Target, the UPF0102 protein BCL67_101168 from Actinomycetes (possibly a single domain of it): MRAKDVTGIVGEEIAAEYLSRQGHQVLERRWRGARGELDLITRDGAQLVAVEVKTRRGTGYGHPFEAITGPKLARLHRLLLEYCAAEHRMHDQRRVDVVAVVLSGSSAAHSAEHLIRGLEHLKDVG

Starting design, a 63-residue minibinder: MSSELFKRALKLLIEMAENGEDPEDIKELLEIVMLYFEAKYGKEAIKKKRDEIEELKRLLRQQ

Structure prediction before any mutation:
């Protein structure tokens, strides 16, 4: 599973850059709670956002990303609430977003501009 | 901070090579990592990790 760890490093940074360009303030990367970790925590206006980042390599025709399961979504909300308590942000509205990043294979990419084959931002997934 | 993420990615790739994972997969991942980090932080960031990159390449040729 180390390949997913490698692509995860790149995908999370791409997602953070994208979200910054969309007006988010990136507050945390890989924030560790008692029972798990959040990939990114951002602020989007009045909302505090836990962002789950999904990354994979594409081949020219992407496979659908797996949907977040109910238990996983519940865990992300619990971790975000934990962050709110730790940082004294209990009054902030909370949501969970997904950013899905598809990276090109090396033979198709000549520069960073072509490295990102696709990026989808799903807001407030539940 | 950025140098730490690049080093972490290279360390993971070296571990994959040491564990006998598919060298073509490792090469593809290395190119992705190098493209991203060079674009973000310039060629000097790549040069700072030359020893790690060459070690990885040696391991892949032994496969």
């Amino acid at each position: 599973m180390r390949a997913k760890d490698v692509t995860g490093i790149v995908g999370e940074e791409i997602a953070a850059e994208y979200l910054s360009r969309q007006g988010h303030q990136v507050l945390e990367r890989r924030w560790r709670g008692a029972r798990g970790e959040l990939d990114l925590i951002t602020r989007d206006g009045a909302q505090l956002v836990a962002v789950e980042v999904k990354t994979r390599r594409g081949t020219g025709y992407g496979h659908p990303f797996e949907a977040i399961t109910g238990p996983k979504l519940a865990r992300l909300h619990r971790l975000l609430l934990e962050y709110c308590a730790a940082e004294h942000r209990m009054h902030d509205q909370r949501r969970v977003d997904v950013v899905a990043v598809v990276l090109s294979g090396s033979s198709a990419a000549h520069s960073a501009e072509h490295l990102i084959r696709g990026l989808e931002h799903l807001k407030d997934v539940g | 901070m950025s140098s730490e993420l690049f080093k972490r990615a290279l360390k993971l790739l070296i571990e994959m090579a040491e564990n006998g994972e598919d060298p073509e997969d490792i090469k593809e991942l290395l190119e992705i990592v190098m493209l991203y980090f060079e674009a973000k932080y310039g060629k000097e960031a790549i040069k700072k990790k030359r020893d790690e990159i060459e070690e990885l390449k040696r391991l892949l040729r032994q496969q």

The target site follows a helix with charged R2 at one end, nonpolar V6, I9 and V10 along the middle, and acidic E13 and E17 toward the other end. Beside it lie the target's R57, a serine-rich loop spanning S104 to S111, and L115. The binder covers this surface with its first two helices. All structures and binding effects described here are inferred by computation, not observed in experiments.

## Variant 1

Q: How does K40H, in helix 2, affect the starting design?

A: Predicted binding is reduced. Lysine packs against target E17 and forms a salt bridge with it, whereas the shorter, mostly uncharged histidine offers only a hydrogen bond. The lost charge pair is the likely cost.

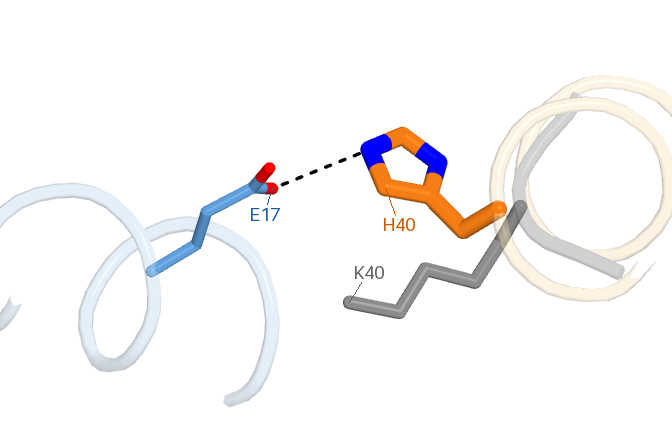
K40H beside target E17, with the old side chain gray, the new one orange and the target blue. Dashes in these pictures mark polar contacts in a single prediction; the text follows the consensus of the predictions, so the two can differ.

## Variant 2

Q: What does E15D do in helix 1?

A: It is predicted to be neutral. The shorter acid loses its salt bridge to target R2, but binder K40 gains one to target E13, which may compensate. The starting design remains the current lead.

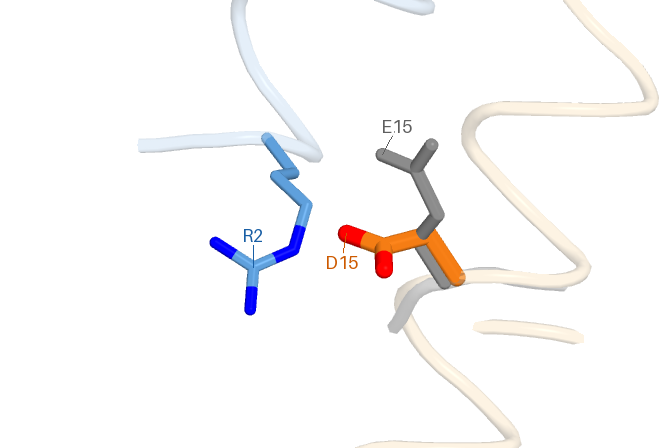
E15D near target R2.

## Variant 3

Q: How does N19D, also in helix 1, fare?

A: The modelled interface improves. Asparagine has no steady target contact, while aspartate forms a salt bridge with target R2, as binder E21 now does too. Gathering negative charge around this arginine plausibly explains the gain. This variant becomes the current lead.

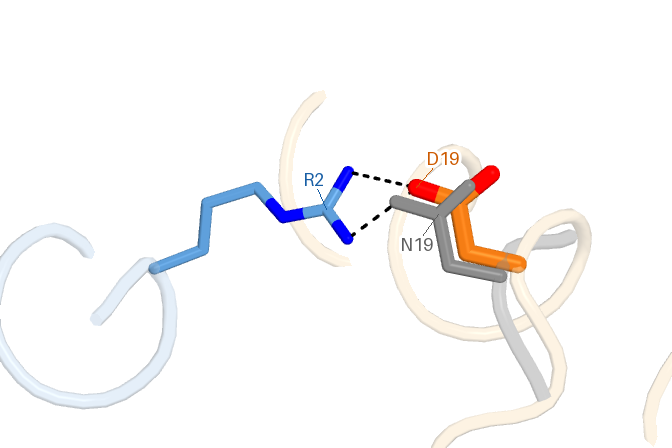
N19D near target R2.

## Variant 4

Q: What follows from L35S in helix 2?

A: Predicted binding is unchanged, and the swap is not kept. Leucine's packing against target A109 and S111 gives way to a hydrogen bond with the A109 backbone, apparently an even trade.

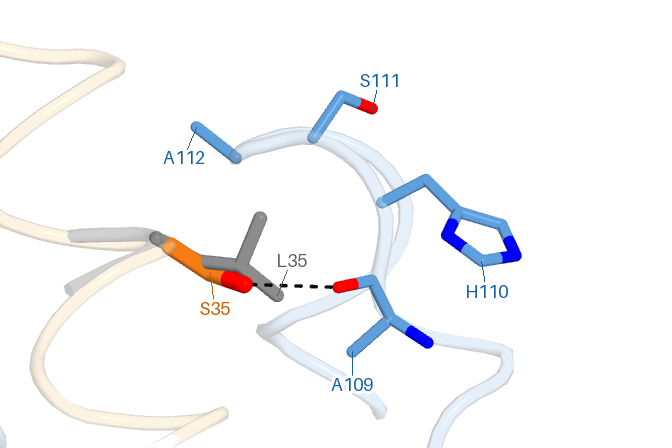
L35S with target A109 through A112.

## Variant 5

Q: How does E21D/D25E/E52Y compare with the current lead?

A: It ranks about the same and is set aside. Binder D21, in a loop, and E25, in helix 2, preserve the salt bridges to target R2 and R57 respectively, so either acid seems to serve. Position 52, in helix 3, has no steady target contact.

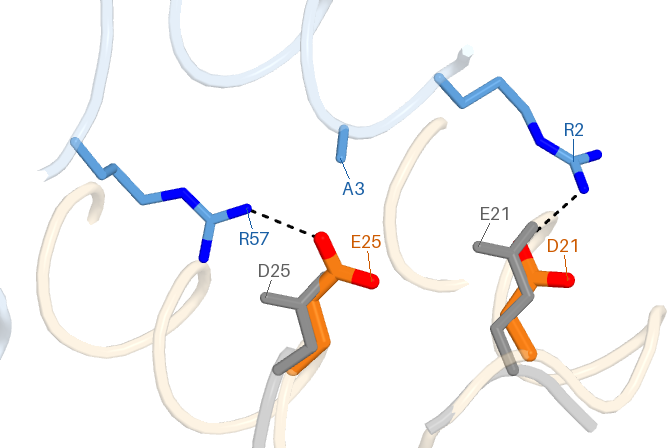
D25E and E21D with target R2, A3 and R57.

## Variant 6

Q: What is the effect of P23V/L35T/K48Q?

A: It is favored by the calculation and becomes the current lead, retaining N19D. Packing at binder position 35 moves from target A109 and S111 to H110 and S111, and a small, partly polar threonine may suit this loop. Binder positions 23 and 48 make no lasting target contact but could influence the fold, so no single swap can be credited.

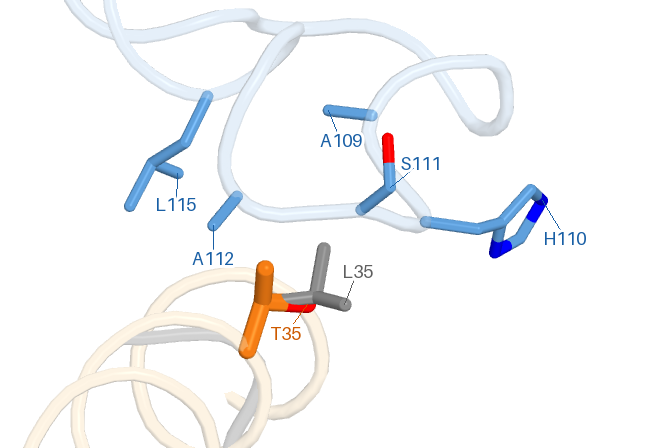
L35T with target A109 through A112 and L115.

## Variant 7

Q: Where does L12M/E28S/V33E rank?

A: Far lower, with no reliable binding pose. In the current lead, L12 rests on target R2, D5 and V6, E28 pairs with target R57, and V33 grazes target V6 and V10. Removing a charge pair or placing an acid by nonpolar residues could hurt, but the causes cannot be separated.

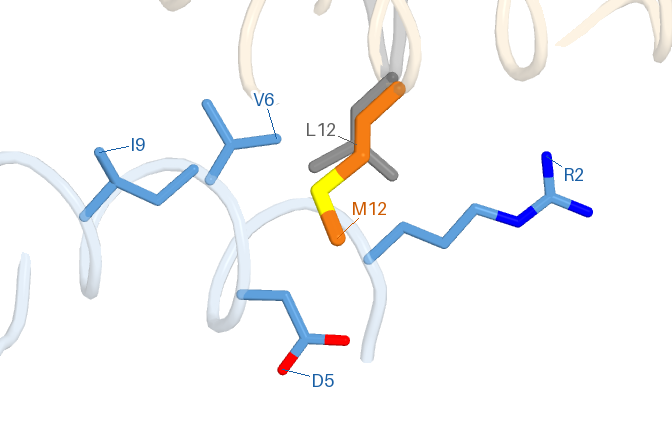
L12M with target R2, D5, V6 and I9.

## Variant 8

Q: What happens with L5M/A9W/E31Q?

A: The modelled interface deteriorates sharply. In helix 1, tryptophan reaches target I9, V10 and E13, and in helix 2, Q31 hydrogen-bonds to target H110. Yet binder positions 5 and 8 lose target I9, and L12 loses target R2 and D5. The bulky ring may displace helix 1, though it is not tested alone.

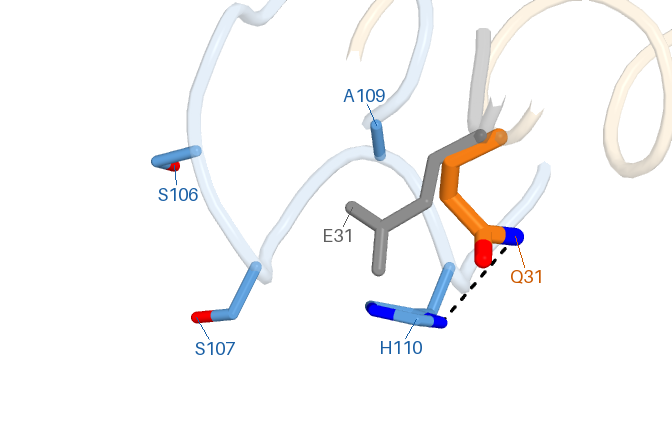
E31Q with target S106, S107, A109 and H110.

## Variant 9

Q: How does I32Y, in helix 2, change the prediction?

A: Predicted binding is greatly reduced. Isoleucine sits against target V10, R57 and L115. Tyrosine gives up V10 while adding target L103, S104 and A109, including a hydrogen bond to the S104 backbone. The fit of a compact nonpolar side chain seems to matter more than wider reach.

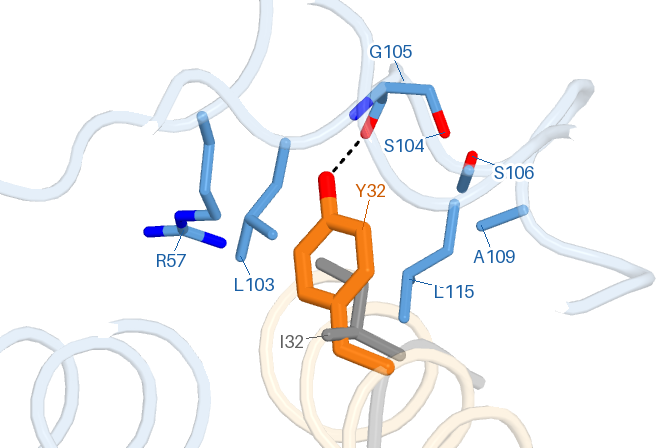
I32Y with target R57, L103, S104, A109 and L115.

## Variant 10

Q: What does L12I do in helix 1?

A: It is predicted to be neutral, so leucine stays. Isoleucine loses target D5 but still covers target R2 and V6, which appears sufficient.

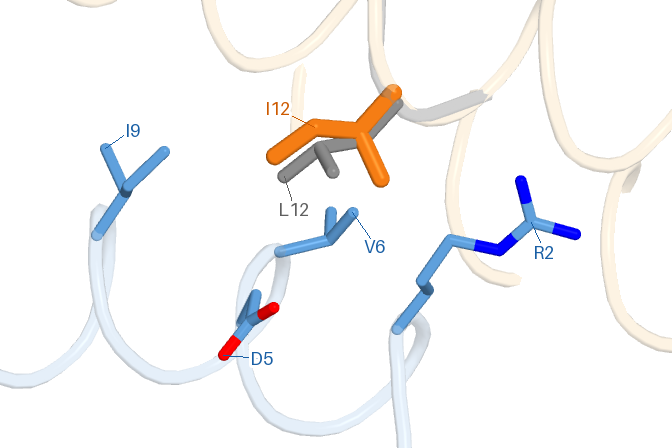
L12I with target R2, D5, V6 and I9.

## Variant 11

Q: How does K40I fare?

A: It is strongly disfavored by the calculation. Isoleucine only brushes target E17 and cannot form lysine's salt bridge. As with histidine, the missing positive charge is the probable cause.

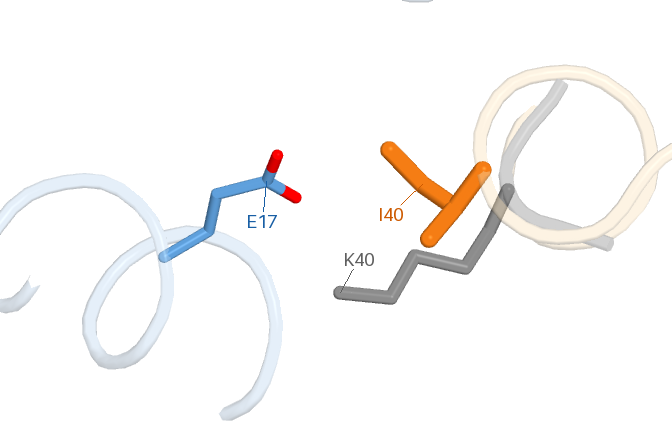
K40I beside target E17.

## Variant 12

Q: What is the effect of I46L in helix 3?

A: It ranks lower. Neither side chain steadily touches the target. Binder L5 loses its packing on target I9, but the contacts do not show how the swap would cause this.

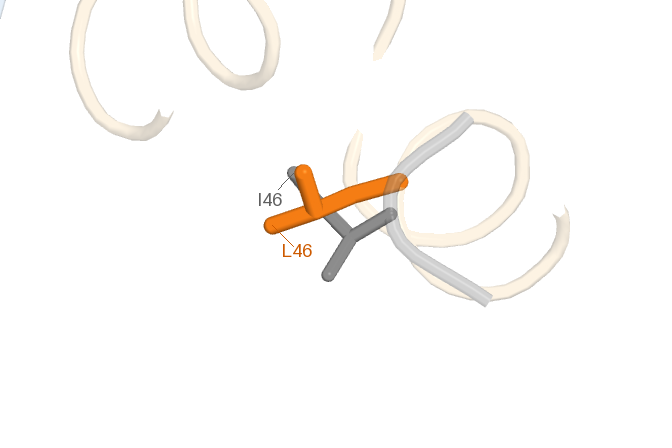
I46L, with no target residue close enough to draw.

## Variant 13

Q: What follows from L12H/T35F/F37W?

A: It is predicted to be highly deleterious, and the binder cannot be placed with confidence. Polar histidine replaces the leucine on target V6, while larger rings replace side chains near target S111 and I9. Lost packing or crowding is plausible, but no swap is isolated.

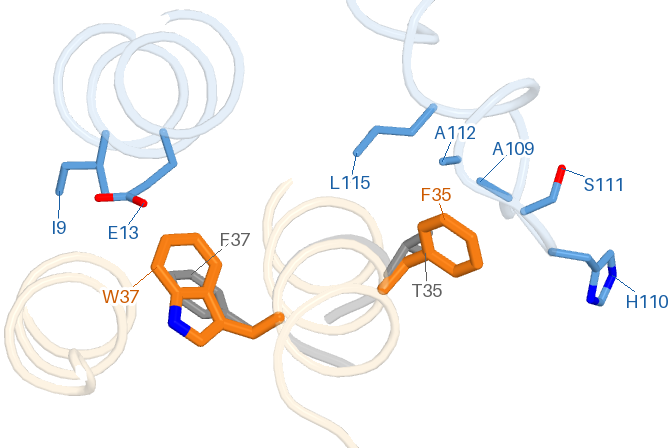
T35F and F37W with target I9, E13, A109 through A112 and L115.

## Variant 14

Q: Where does L12I/E28D/E31N rank?

A: About level with the current lead, which stays. Binder I12 again covers target R2 and V6, and D28 keeps the salt bridge to target R57. Binder N31 turns a glancing contact into a hydrogen bond with the target S106 backbone, without a net gain for the variant.

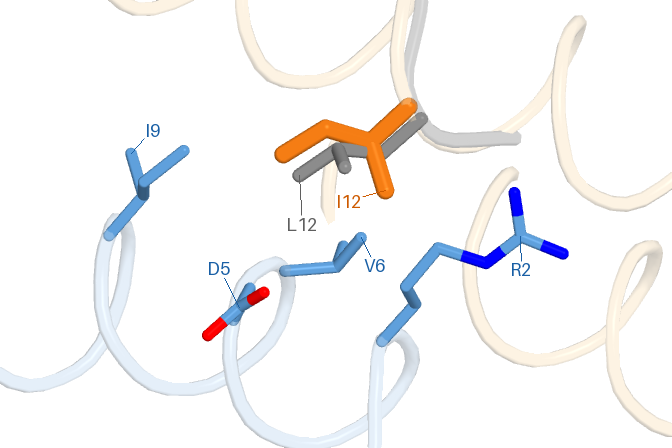
L12I with target R2, D5, V6 and I9.

## Variant 15

Q: What does K49N do in helix 3?

A: Predicted binding is unchanged, and the swap is not adopted. Neither residue has a steady partner on the target, which fits the lack of effect.

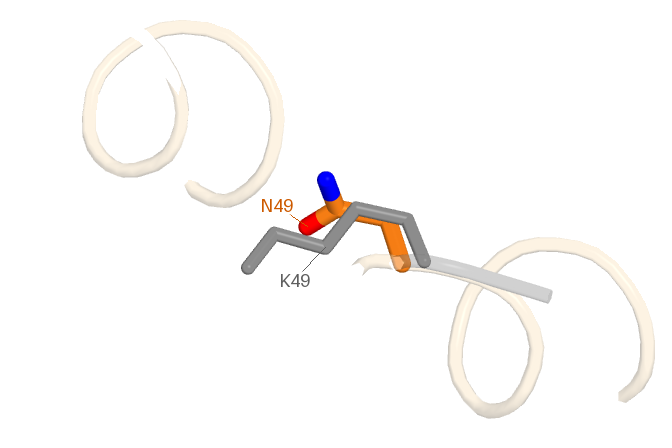
K49N, with no target residue near enough to show.

## Variant 16

Q: How does D25E/E31D/T35I compare?

A: The calculation has no clear preference, so the current lead stands. Binder E25 keeps the salt bridge to target R57, D31 leans on target S106, and I35 exchanges target H110 for A109 and L115. This edge of the interface seems tolerant of modest changes.

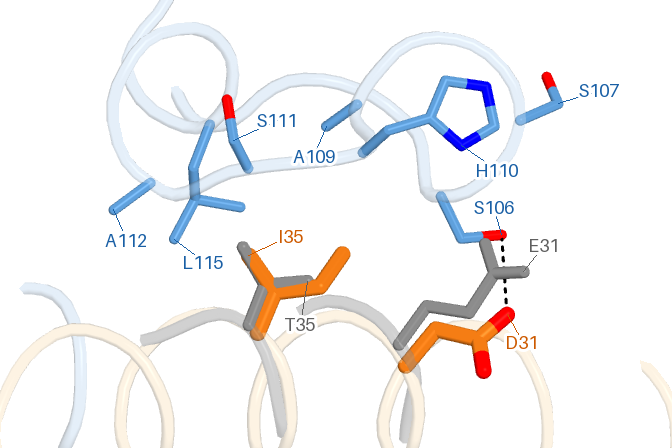
T35I and E31D with target S106, S107, A109 through A112 and L115.

## Variant 17

Q: What happens with L5G/D19E/I32K?

A: The modelled interface deteriorates greatly. Glycine, a poor helix former, loses most of leucine's contact with target I9 and E13. Binder K32 hydrogen-bonds to the target loop backbone, but leaves target V10 and brings positive charge beside target R57. Both swaps are likelier culprits than D19E, which preserves the salt bridge to target R2.

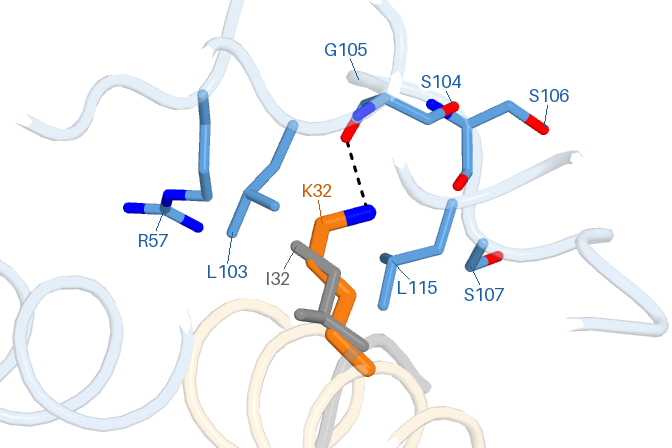
I32K with target R57, L103 through S107 and L115.

## Variant 18

Q: How does E21D/E28D/Y36I fare?

A: It ranks far lower. In helix 2, I36 keeps target V10, I14 and L115 and adds A112, but loses tyrosine's contact with target E13. Binder D28 also abandons target R57 for S107. Both acid swaps appear in earlier neutral variants, so suspicion falls on Y36I, although the combination may matter.

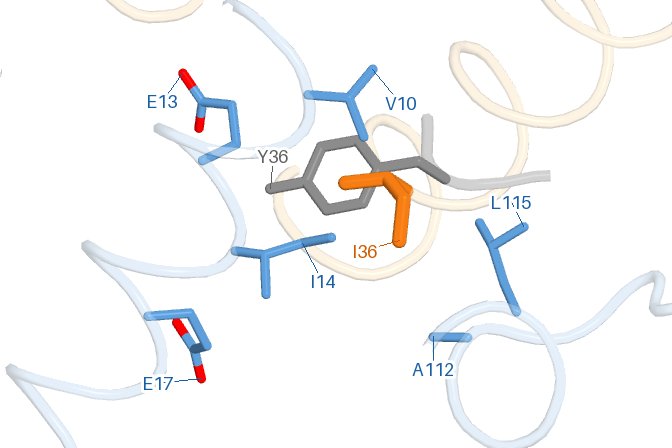
Y36I with target V10, E13, I14, E17, A112 and L115.

## Variant 19

Q: What is the effect of M1S/E31D/K40F?

A: Predicted binding is reduced. Phenylalanine packs against target E17 without a salt bridge, echoing the other swaps at position 40. Binder position 1 has no steady target contact, and D31 gains a hydrogen bond to the target S107 backbone, so the lost lysine is the likeliest cause.

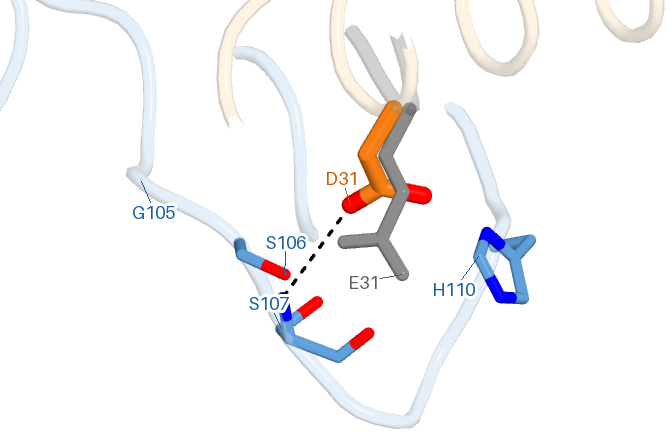
E31D with target G105, S106, S107 and H110.

## The resulting design

The best design overall is variant 6, which carries N19D/P23V/L35T/K48Q. It ranks higher than the start, and its interface is predicted with confidence.

Final sequence: MSSELFKRALKLLIEMAEDGEDVEDIKELLEIVMTYFEAKYGKEAIKQKRDEIEELKRLLRQQ

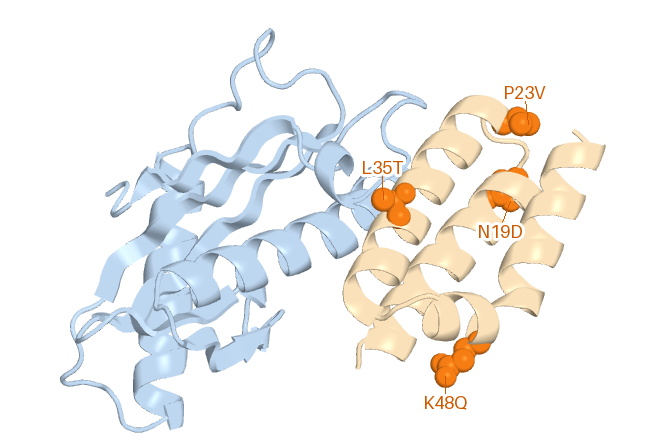
The final complex, with the target pale blue, the binder pale orange and side chains that differ from the start as orange spheres.

## What this target wants

The predictions favor a nonpolar center flanked by complementary charges. Binder L5, L12, L13, M16 and L29 cover the target helix around A3, V6 and I9, with isoleucine also accepted at position 12. Compact I32 and aromatic Y36 each span target V10 and L115.

Around that center, the calculation favors acids at binder positions 19 and 21 for target R2, acids at 25 and 28 for target R57, and lysine at 40 for target E17. Binder positions 31 and 35, facing the target loop, tolerate several small or medium side chains.

The predictions argue against giving up the charge at position 40 or putting tyrosine at 32. Combined swaps also cast doubt on lysine at 32, bulky rings at 9 or 35, and smaller residues at 5 or 36. Even a conservative swap off the interface, such as I46L, can reduce predicted binding.